# A minibinder for a cyanobacterial nucleotidyltransferase

Target, a nucleotidyltransferase from Cyanophyceae: MIGIHKTPSLTADTILESLREMFPQIQKQYQISTLGILGSYVRGEATEASDIDLLIEFQPDIRFGLIAYCQLENYLSEKLGKQVDLVTKDGLKPDVGENILKEVVYL

Starting binder: PSELERFLRSILETAERELRENGAAEAVEVVLAKLDRVESDDEDVRFHKGQTVQYLLIVRAQKTAAEKRRAMRSAIRGLRQILYAAIAAQ

Backbone model:
């Protein structure tokens, strides 16, 4: 045991740094145009129980189905060590989505 | 709203209620039965329906209640994709 070592806290910045390292691979594999962080981590409200909320956008003409969505979500959860909740612009409710998009921090 | 849109919204509401009240196993079976009645000539509606049905079969096979619940929440996202494809097709 390495003594009383606390795992470094996940912050929006550390999550973004990890995502930048992974992005070339996932961008190529899933044809992603944009990736950003939103929600509790951006607002500084995250707890140990908080999921990591990520906004994802795809290249034009990509039909991104549920199976690939779940595969990517699971991959990111494994790599980041916390549950990831992927969100697309099309998946946001119109009345909530405009405010949420203003808080997104992109790679 | 179209009859398809209304039906899809009803499926979404049912899925969320069944998952909350009766658990993922019941939600899977109810939603699969209702999705079988969804028909559309729109390619995006058919694509997302197919993806969601395939995923629900995977949810049915999950080992624990917790795994099924997490997977059913993902399936609900699939239902939203079908709904939004149907709205866009109008």
């Amino acid at each position: 045991m390495i003594g009383i070592h606390k795992t470094p806290s996940l912050t929006a910045d550390t999550i973004l740094e990890s995502l930048r390292e992974m992005f070339p691979q996932i961008q190529k594999q899933y044809q992603i145009s944009t990736l950003g962080i939103l929600g509790s981590y951006v607002r500084g409200e995250a707890t140990e129980a908080s999921d990591i909320d990520l906004l994802i956008e795809f290249q034009p003409d990509i039909r991104f189905g549920l199976i690939a969505y779940c595969q990517l979500e699971n991959y990111l959860s494994e790599k980041l060590g916390k549950q990831v909740d992927l969100v697309t612009k099309d998946g946001l409710k119109p009345d909530v989505g405009e405010n949420i998009l203003k808080e997104v921090v992109y790679l | 709203p179209s009859e398809l849109e209304r039906f899809l919204r009803s499926i979404l509401e049912t899925a969320e209620r069944e998952l909350r009240e009766n658990g993922a196993a019941e939600a899977v079976e109810v939603v699969l039965a209702k999705l079988d009645r969804v028909e559309s000539d729109d390619e995006d509606v058919r694509f997302h329906k197919g993806q969601t049905v395939q995923y629900l079969l995977i949810v049915r096979a999950q080992k624990t209640a917790a795994e099924k619940r997490r997977a059913m929440r993902s399936a609900i996202r699939g239902l939203r994709q079908i709904l939004y494809a149907a709205i866009a097709a109008q």

Every structure and verdict here comes from computational prediction, not from measurement.

## The binder's helices against target Leu66 and Ile67

How does mutating the binder with Gln51Leu and Ile58Trp change affinity for the target? It probably lowers it sharply relative to the incumbent, the best design so far, which here is the starting binder. On helix 3, Gln51 rests against target Gly65 and Ile67 and hydrogen-bonds to the backbone of Leu66 and Ile67, while Ile58 only grazes Ile67. Leucine cannot make those bonds and tryptophan may crowd the site, but the variant has no reliable pose to inspect.

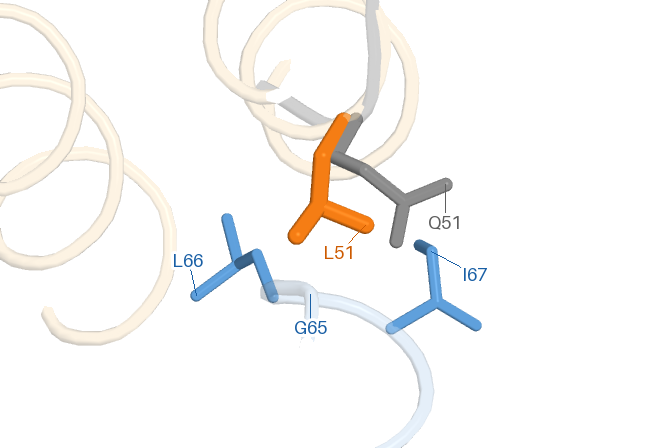
Gln51Leu laid onto the earlier pose near target Gly65, Leu66 and Ile67, with the old side chain gray, the new one orange and target residues blue. In every panel, a dashed line is a polar contact in that particular model; the text follows the consensus of the predictions, so the two can differ.

Would a variant with Thr52Asn, Ala75Leu and Gln81His outcompete the incumbent? Yes, plausibly by a wide margin, and all three mutations carry forward. Asn52 and Leu75 both settle against target Leu66, which their predecessors only brushed. On helix 4, Gln81 hydrogen-bonded to the backbone of target Phe64; His81 instead lies against Tyr69, Val87 and Gly91 and bonds to the backbone of Leu86 and Gly91. A ring that both packs and hydrogen-bonds seems suited to this spot, though the mutations share the credit.

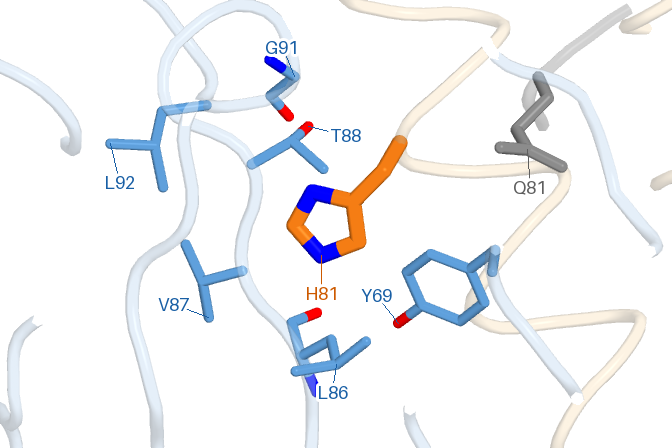
Gln81His among target Tyr69, Leu86, Val87 and Gly91, with the old binder laid onto the new pose.

Is the Glu16Lys and Ala71Lys variant better, worse or tied? Worse, by prediction. Neither position 16 on helix 1 nor position 71 on helix 4 keeps steady contact with the target, before or after. The binder's Arg77 stops packing against target Tyr69 and Asp85, but the contacts do not explain how these mutations cause that.

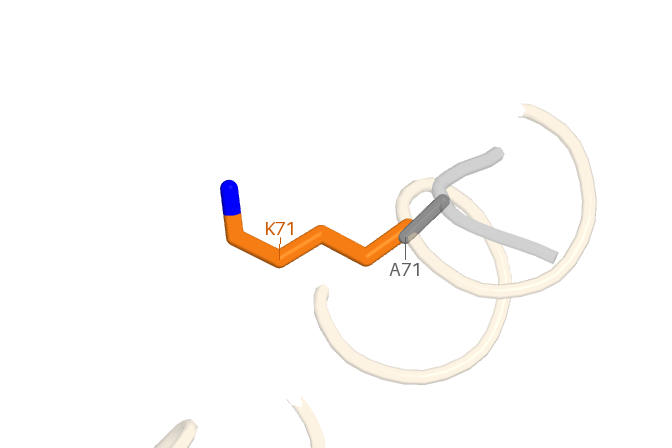
Ala71Lys, with no target residue close enough to be drawn.

## The target's Arg63 loop and the area around Glu73 and Asp85

What do Arg77Glu and Ile82Glu do to affinity? They probably reduce it greatly. In the incumbent, Arg77 forms salt bridges with target Glu73 and Asp85, and Ile82 lies against Phe64, Gly65 and Leu66. No dependable pose emerges for the variant. One new carboxylate would face like charges and the other a largely nonpolar surface, so either could be responsible.

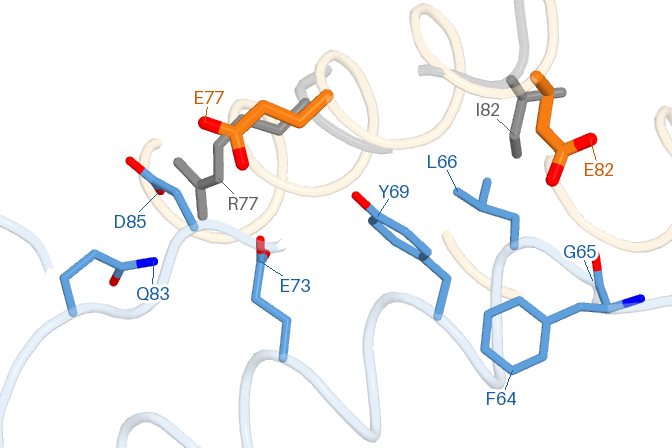
Arg77Glu and Ile82Glu with target Phe64, Gly65, Leu66, Glu73 and Asp85.

Would a variant carrying Gln51Asn, Ser74Asn and Tyr84Trp beat the incumbent? No, plausibly it would lose. Asn51 preserves the packing and backbone bonds of Gln51. However, Asn74 gives up the serine's hydrogen bond to target Glu73, and Trp84 only skims Asp90, whereas the tyrosine lay against Gly91 and Lys93. The contacts point toward helix 4, where larger side chains appear to fit less well, but no mutation is isolated.

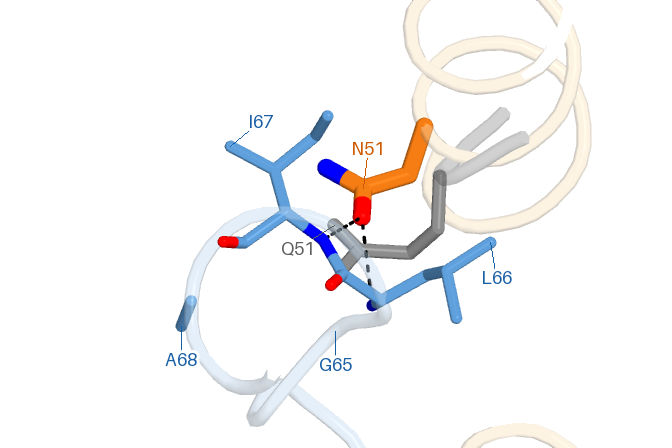
Gln51Asn beside target Gly65, Leu66 and Ile67.

Does Phe47Leu with Gln51Trp rate as better, worse or a tie? Much worse, as modelled. The binder's Phe47 covers target Arg63 and Gly65, while the smaller leucine scarcely reaches Arg63. Trp51 spreads over Arg63, Gly65 and Ile67 but loses the glutamine's backbone hydrogen bonds, and binder His81 slips from target Leu86 and Val87. Extra bulk at 51 seems a poor substitute for these interactions.

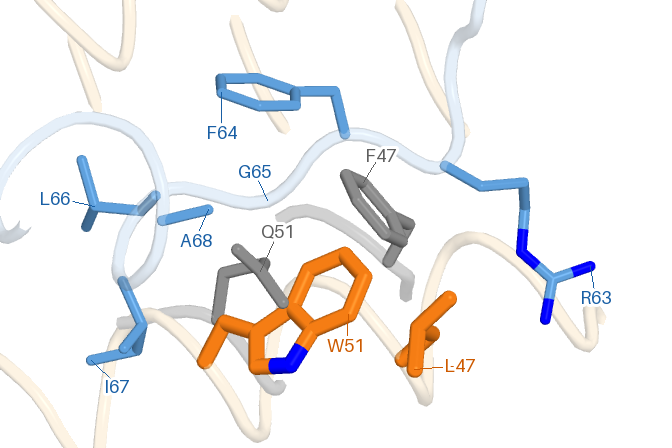
Gln51Trp and Phe47Leu beside target Arg63, Gly65, Leu66 and Ile67.

How do Phe47Gly and Arg77Gln change affinity? They probably lower it a great deal. Gly47 leaves target Arg63 and Gly65 without their aromatic partner, and glycine also tends to destabilize helices. Neutral Gln77 loses the salt bridges and only brushes target Tyr69, Glu73 and the strand around Asp85. Both helices lose contacts, so this variant cannot tell us which loss matters more.

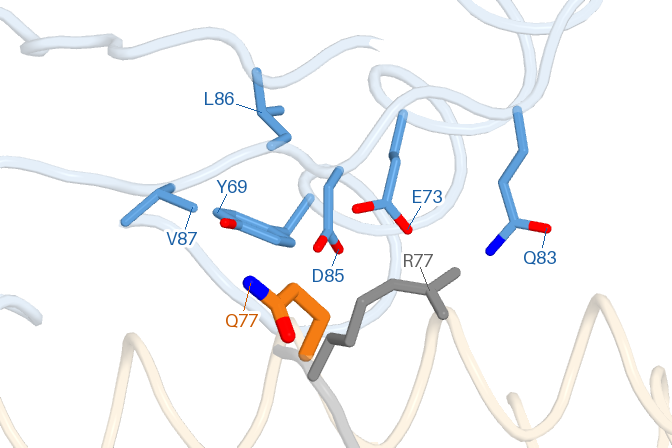
Arg77Gln near target Tyr69, Glu73, Asp85, Leu86 and Val87.

Would Ser74Tyr, Arg77Met and Ala85Ser together outcompete the incumbent? No, the variant would plausibly lose badly. Tyr74 trades the hydrogen bond to target Glu73 for packing there and a bond to target Ser77. Met77 makes only glancing contacts and no salt bridges. Binder Ser85 bonds to target Thr88, replacing the alanine's packing and backbone bond with Asp90. The new hydrogen bonds apparently do not repay what is lost.

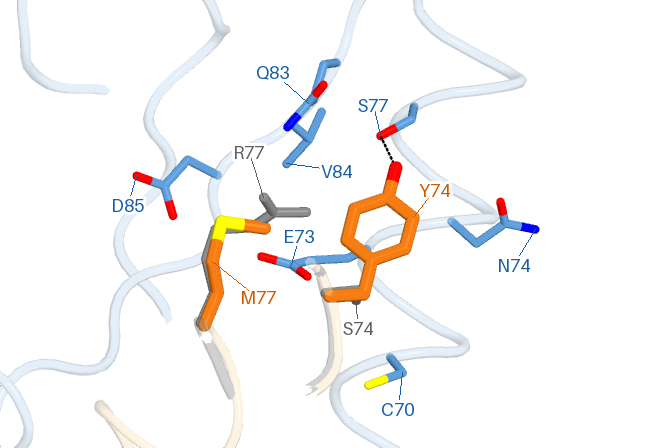
Ser74Tyr and Arg77Met near target Glu73, Ser77, Gln83 and Asp85.

## The middle and margins of the interface

Where does the Ala71Lys and Leu75Ala variant belong: better, worse or tied? Better, by prediction, so both mutations join the incumbent. Position 71 still has no steady target contact, and Ala75 packs against target Leu66 as the leucine did. Binder His81 gains packing and hydrogen bonds with target Thr88, perhaps because a smaller residue at 75 lets helix 4 settle differently. Leu75 is evidently dispensable, and Lys71 has now appeared on both sides of a comparison.

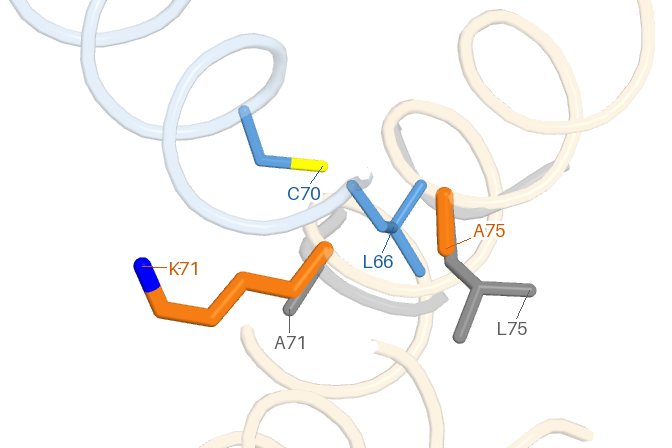
Leu75Ala and Ala71Lys with target Leu66 and Cys70.

What happens to affinity with Gln51Leu and Ala85Lys? It probably falls. Leu51 still lies against target Gly65 and Ile67, but it cannot hydrogen-bond to the neighboring backbone. Lys85 only grazes target Asp90 and the stretch from Gln59 to Ile62, whereas the alanine sat snugly on Asp90. Placing a positive charge near an acid does not by itself produce a salt bridge.

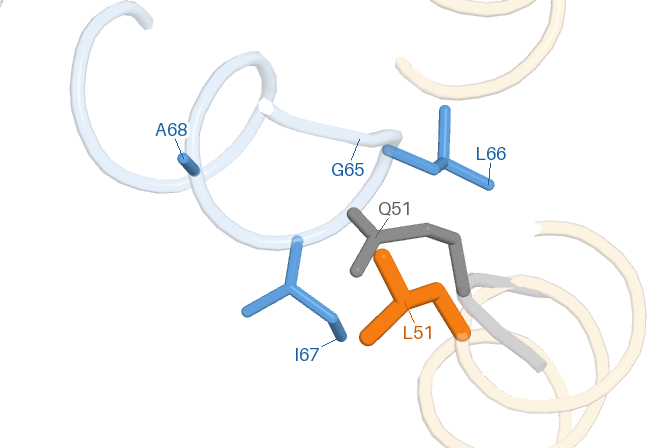
Gln51Leu beside target Gly65, Leu66 and Ile67.

Would the Glu43Thr and Arg77Gln variant outcompete the incumbent? Plausibly not; they look evenly matched, and the incumbent stays. Thr43 hydrogen-bonds to target Arg63, which Glu43 hardly reaches in this design. Gln77 keeps contact with target Tyr69 but loses the salt bridges, while binder His48 gains a bond to the backbone of Ile62. Gains elsewhere may offset the loss, so Arg77 is not indispensable. This also casts suspicion on Phe47Gly in the earlier Arg77Gln variant, although the backgrounds differ.

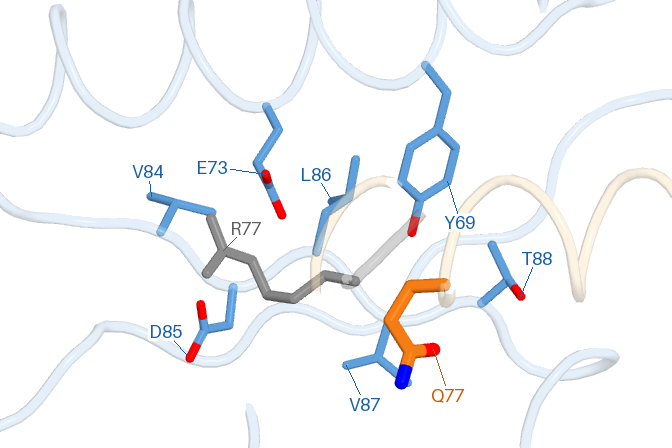
Arg77Gln near target Tyr69, Glu73, Asp85 and Val87.

Is Asp44Gly with Leu79Glu better, worse or a tie? Far worse, in the prediction. Binder Asp44 forms a salt bridge with target Arg63, and Leu79 lightly touches Leu66. The variant yields no trustworthy pose. Glycine removes the charge partner, and glutamate at 79 may disturb the binder's own hydrophobic packing, but both explanations are inferences.

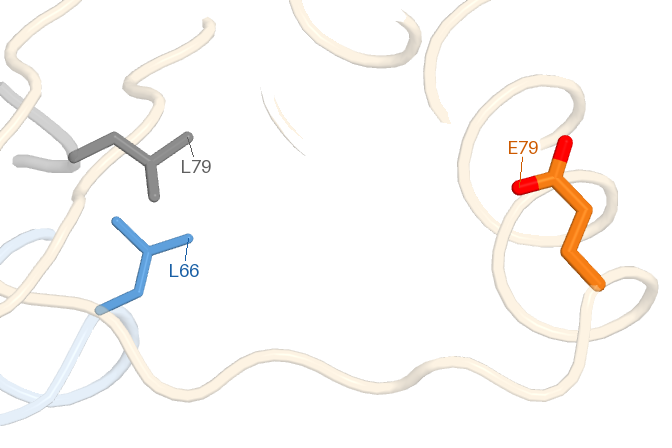
Leu79Glu laid onto the earlier pose near target Leu66.

How do Arg77His and Gly78Trp affect affinity? They probably lower it steeply. Gly78 lies just within reach of target Leu66 and Tyr69, and Trp78 presses against both and Gly65. The pose shifts, and His77 ends up at target Gly91, without the arginine's salt bridges. Binder Ser74, Ala75 and His81 lose their contacts with target Glu73, Leu66 and Tyr69, respectively. The large ring may be wedging helix 4 out of place.

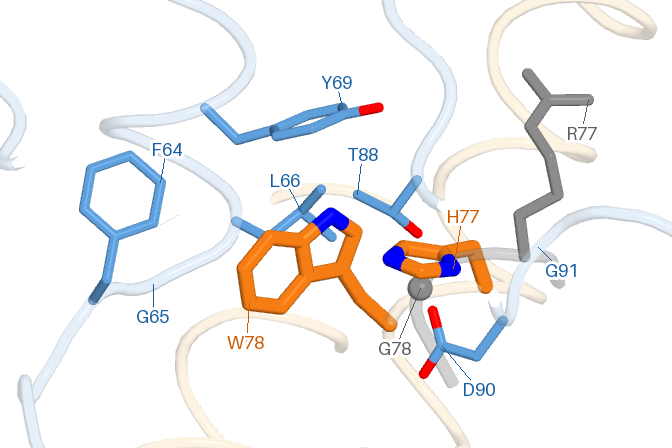
Arg77His and Gly78Trp near target Gly65, Leu66, Tyr69 and Gly91, with the old binder laid onto the new pose.

Would a variant with Glu43Phe and Arg77Met win against the incumbent? No, plausibly it would lose. Phe43 packs on target Arg63 more fully than the glutamate did, but Met77 leaves Glu73 and Asp85 for Gly91. Binder Gln51 also loses its bond to the backbone of target Leu66. Methionine may suit the acidic patch less than a polar side chain does, though Phe43 could share the blame.

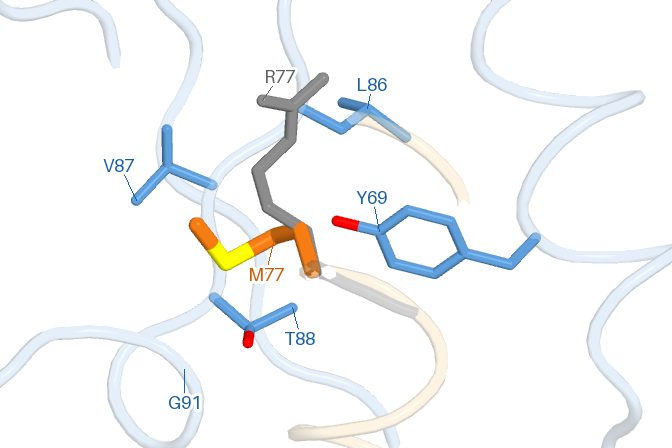
Arg77Met near target Tyr69, Val87 and Gly91, with the old binder laid onto the new pose.

## Helix 3 and the target's Gly65 to Cys70 stretch

How should Glu43Leu, Gln51Met and Tyr55Leu be classed together: better, worse or tied? Much worse, by prediction. Leu43 loses even the glutamate's faint contact with target Arg63. Met51 retains Ile67 but gives up Gly65 and the backbone bonds. Leu55 keeps the tyrosine's contacts with target Leu66 and Cys70 and adds Ile67. Making this face uniformly nonpolar seems to leave the target's backbone groups without a partner.

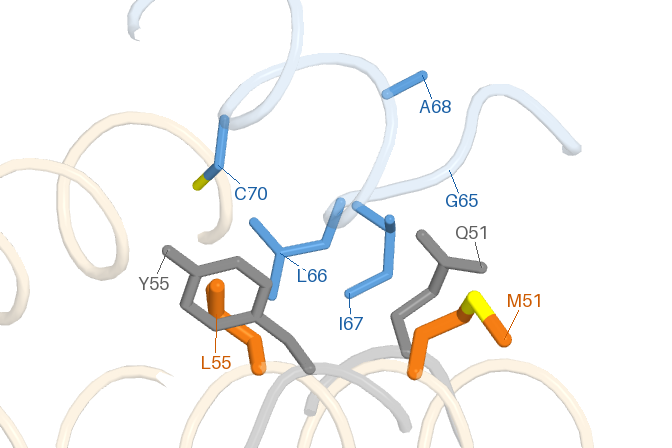
Tyr55Leu and Gln51Met beside target Gly65, Leu66, Ile67 and Cys70.

How do Glu26Lys and Gln54Ile change affinity? They probably raise it, and both are kept. Position 26, on helix 2, makes no steady target contact in either form. Ile54 packs against target Ile67 as the glutamine did, but offers it a nonpolar partner, which is a plausible source of the gain. Binder Leu4, Asp44 and His48 also engage target Ile62, while Phe47 leaves Gly65 and Gln51 loses its bond to Leu66. An indirect effect of Lys26 cannot be excluded.

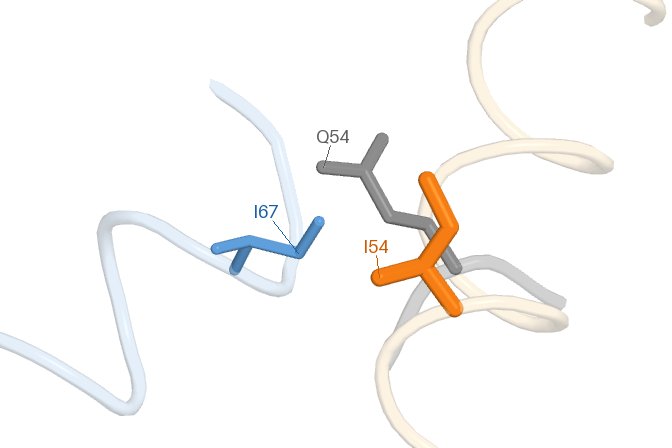
Gln54Ile beside target Ile67.

## Along helix 4

Would the Arg70Tyr and Gly78Val variant outcompete the incumbent? No, it would plausibly fall far behind. Binder Arg70 lies against target Gln83, and Gly78 sits near Leu66 and Tyr69. The variant has no credible pose, so its contacts offer no explanation. As with tryptophan, a side chain at 78 may obstruct close approach, although Tyr70 could also contribute.

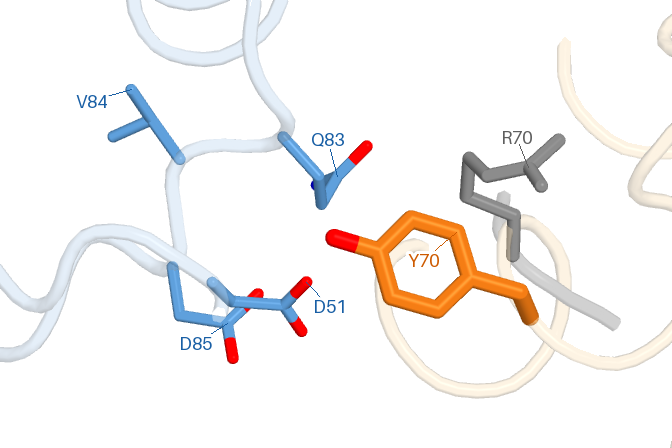
Arg70Tyr laid onto the earlier pose near target Asp51, Gln83, Val84 and Asp85.

Is Lys71Asn with His81Gln better, worse or tied? Far worse, as computed. Lys71 only brushes target Asn74, and Asn71 has no steady contact. His81 now nestles among target Phe58, Phe64, Tyr69 and Thr88 and hydrogen-bonds to Thr88, whereas Gln81 just bonds to the backbone of Phe64. The binder's contacts with target Ile62 disappear as well. Together with the earlier gain when histidine arrived, this suggests that the ring is an anchor.

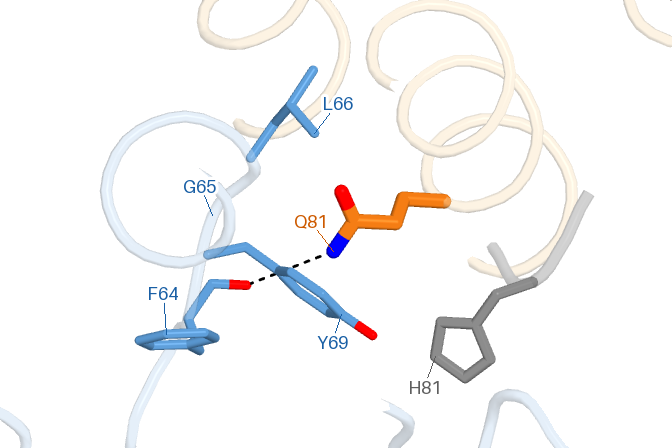
His81Gln near target Phe64, Gly65, Leu66 and Tyr69, with the old binder laid onto the new pose.

What do Ser74Thr and Arg80Lys do to affinity? They probably lower it. Thr74 keeps the serine's hydrogen bond to target Glu73 and adds packing against Cys70 and Glu73. Lys80, however, loses the arginine's contact with target Gly91. Lysine's shorter reach may outweigh the extra packing, or threonine's branch may fit the helix less comfortably.

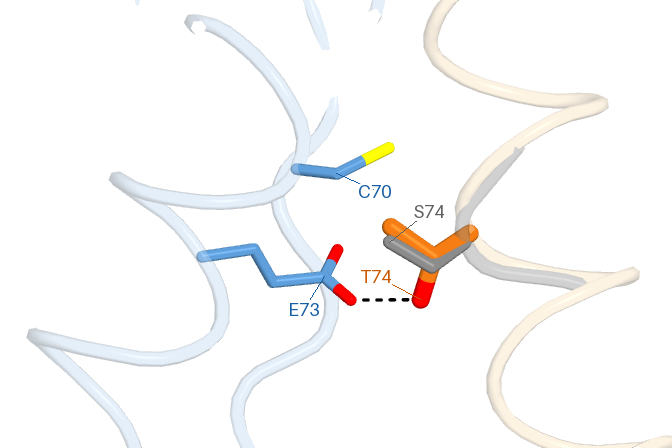
Ser74Thr beside target Cys70 and Glu73.

## What this target wants from a binder

The best design overall carries Glu26Lys, Thr52Asn, Gln54Ile, Ala71Lys and Gln81His. Its modelled interface is confident, and it is predicted to bind far better than the starting binder.

Final binder: PSELERFLRSILETAERELRENGAAKAVEVVLAKLDRVESDDEDVRFHKGQNVIYLLIVRAQKTAAEKRRKMRSAIRGLRHILYAAIAAQ

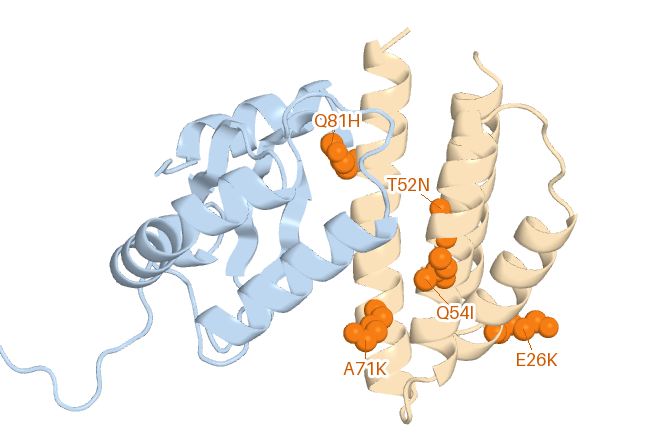
The whole final complex, with the target pale blue, the binder pale orange and side chains that differ from the start as orange spheres.

Since mutations always come in groups, the preferences at single positions are inferences. On helix 4, the predictions favor histidine at 81, packed among target Phe58, Phe64 and Tyr69 and bonded to Thr88. They favor small residues at 74, 75 and 78, with a serine hydroxyl for target Glu73. Arg77 complements target Glu73 and Asp85, although glutamine matches it in one combination. Nonpolar Ile82 covers target Gly65 and Leu66, while Arg80 and Tyr84 lie against Gly91.

On helix 3, they favor an acid at 44 and an aromatic ring at 47 for target Arg63, with His48 bonding to the backbone of Ile62. Position 51 suits an amide that can hydrogen-bond to the backbone at target Ile67, while Ile54 and Tyr55 supply packing against Ile67, Leu66 and Cys70.

The predictions disfavor variants that make 51 nonpolar, enlarge Gly78, place glycine at 44 or 47, or put acids at 77, 79 or 82. Overall, they favor nonpolar cover for the target's Leu66 and Ile67, polar partners for its exposed backbone and charges, and room for helix 4 to lie close.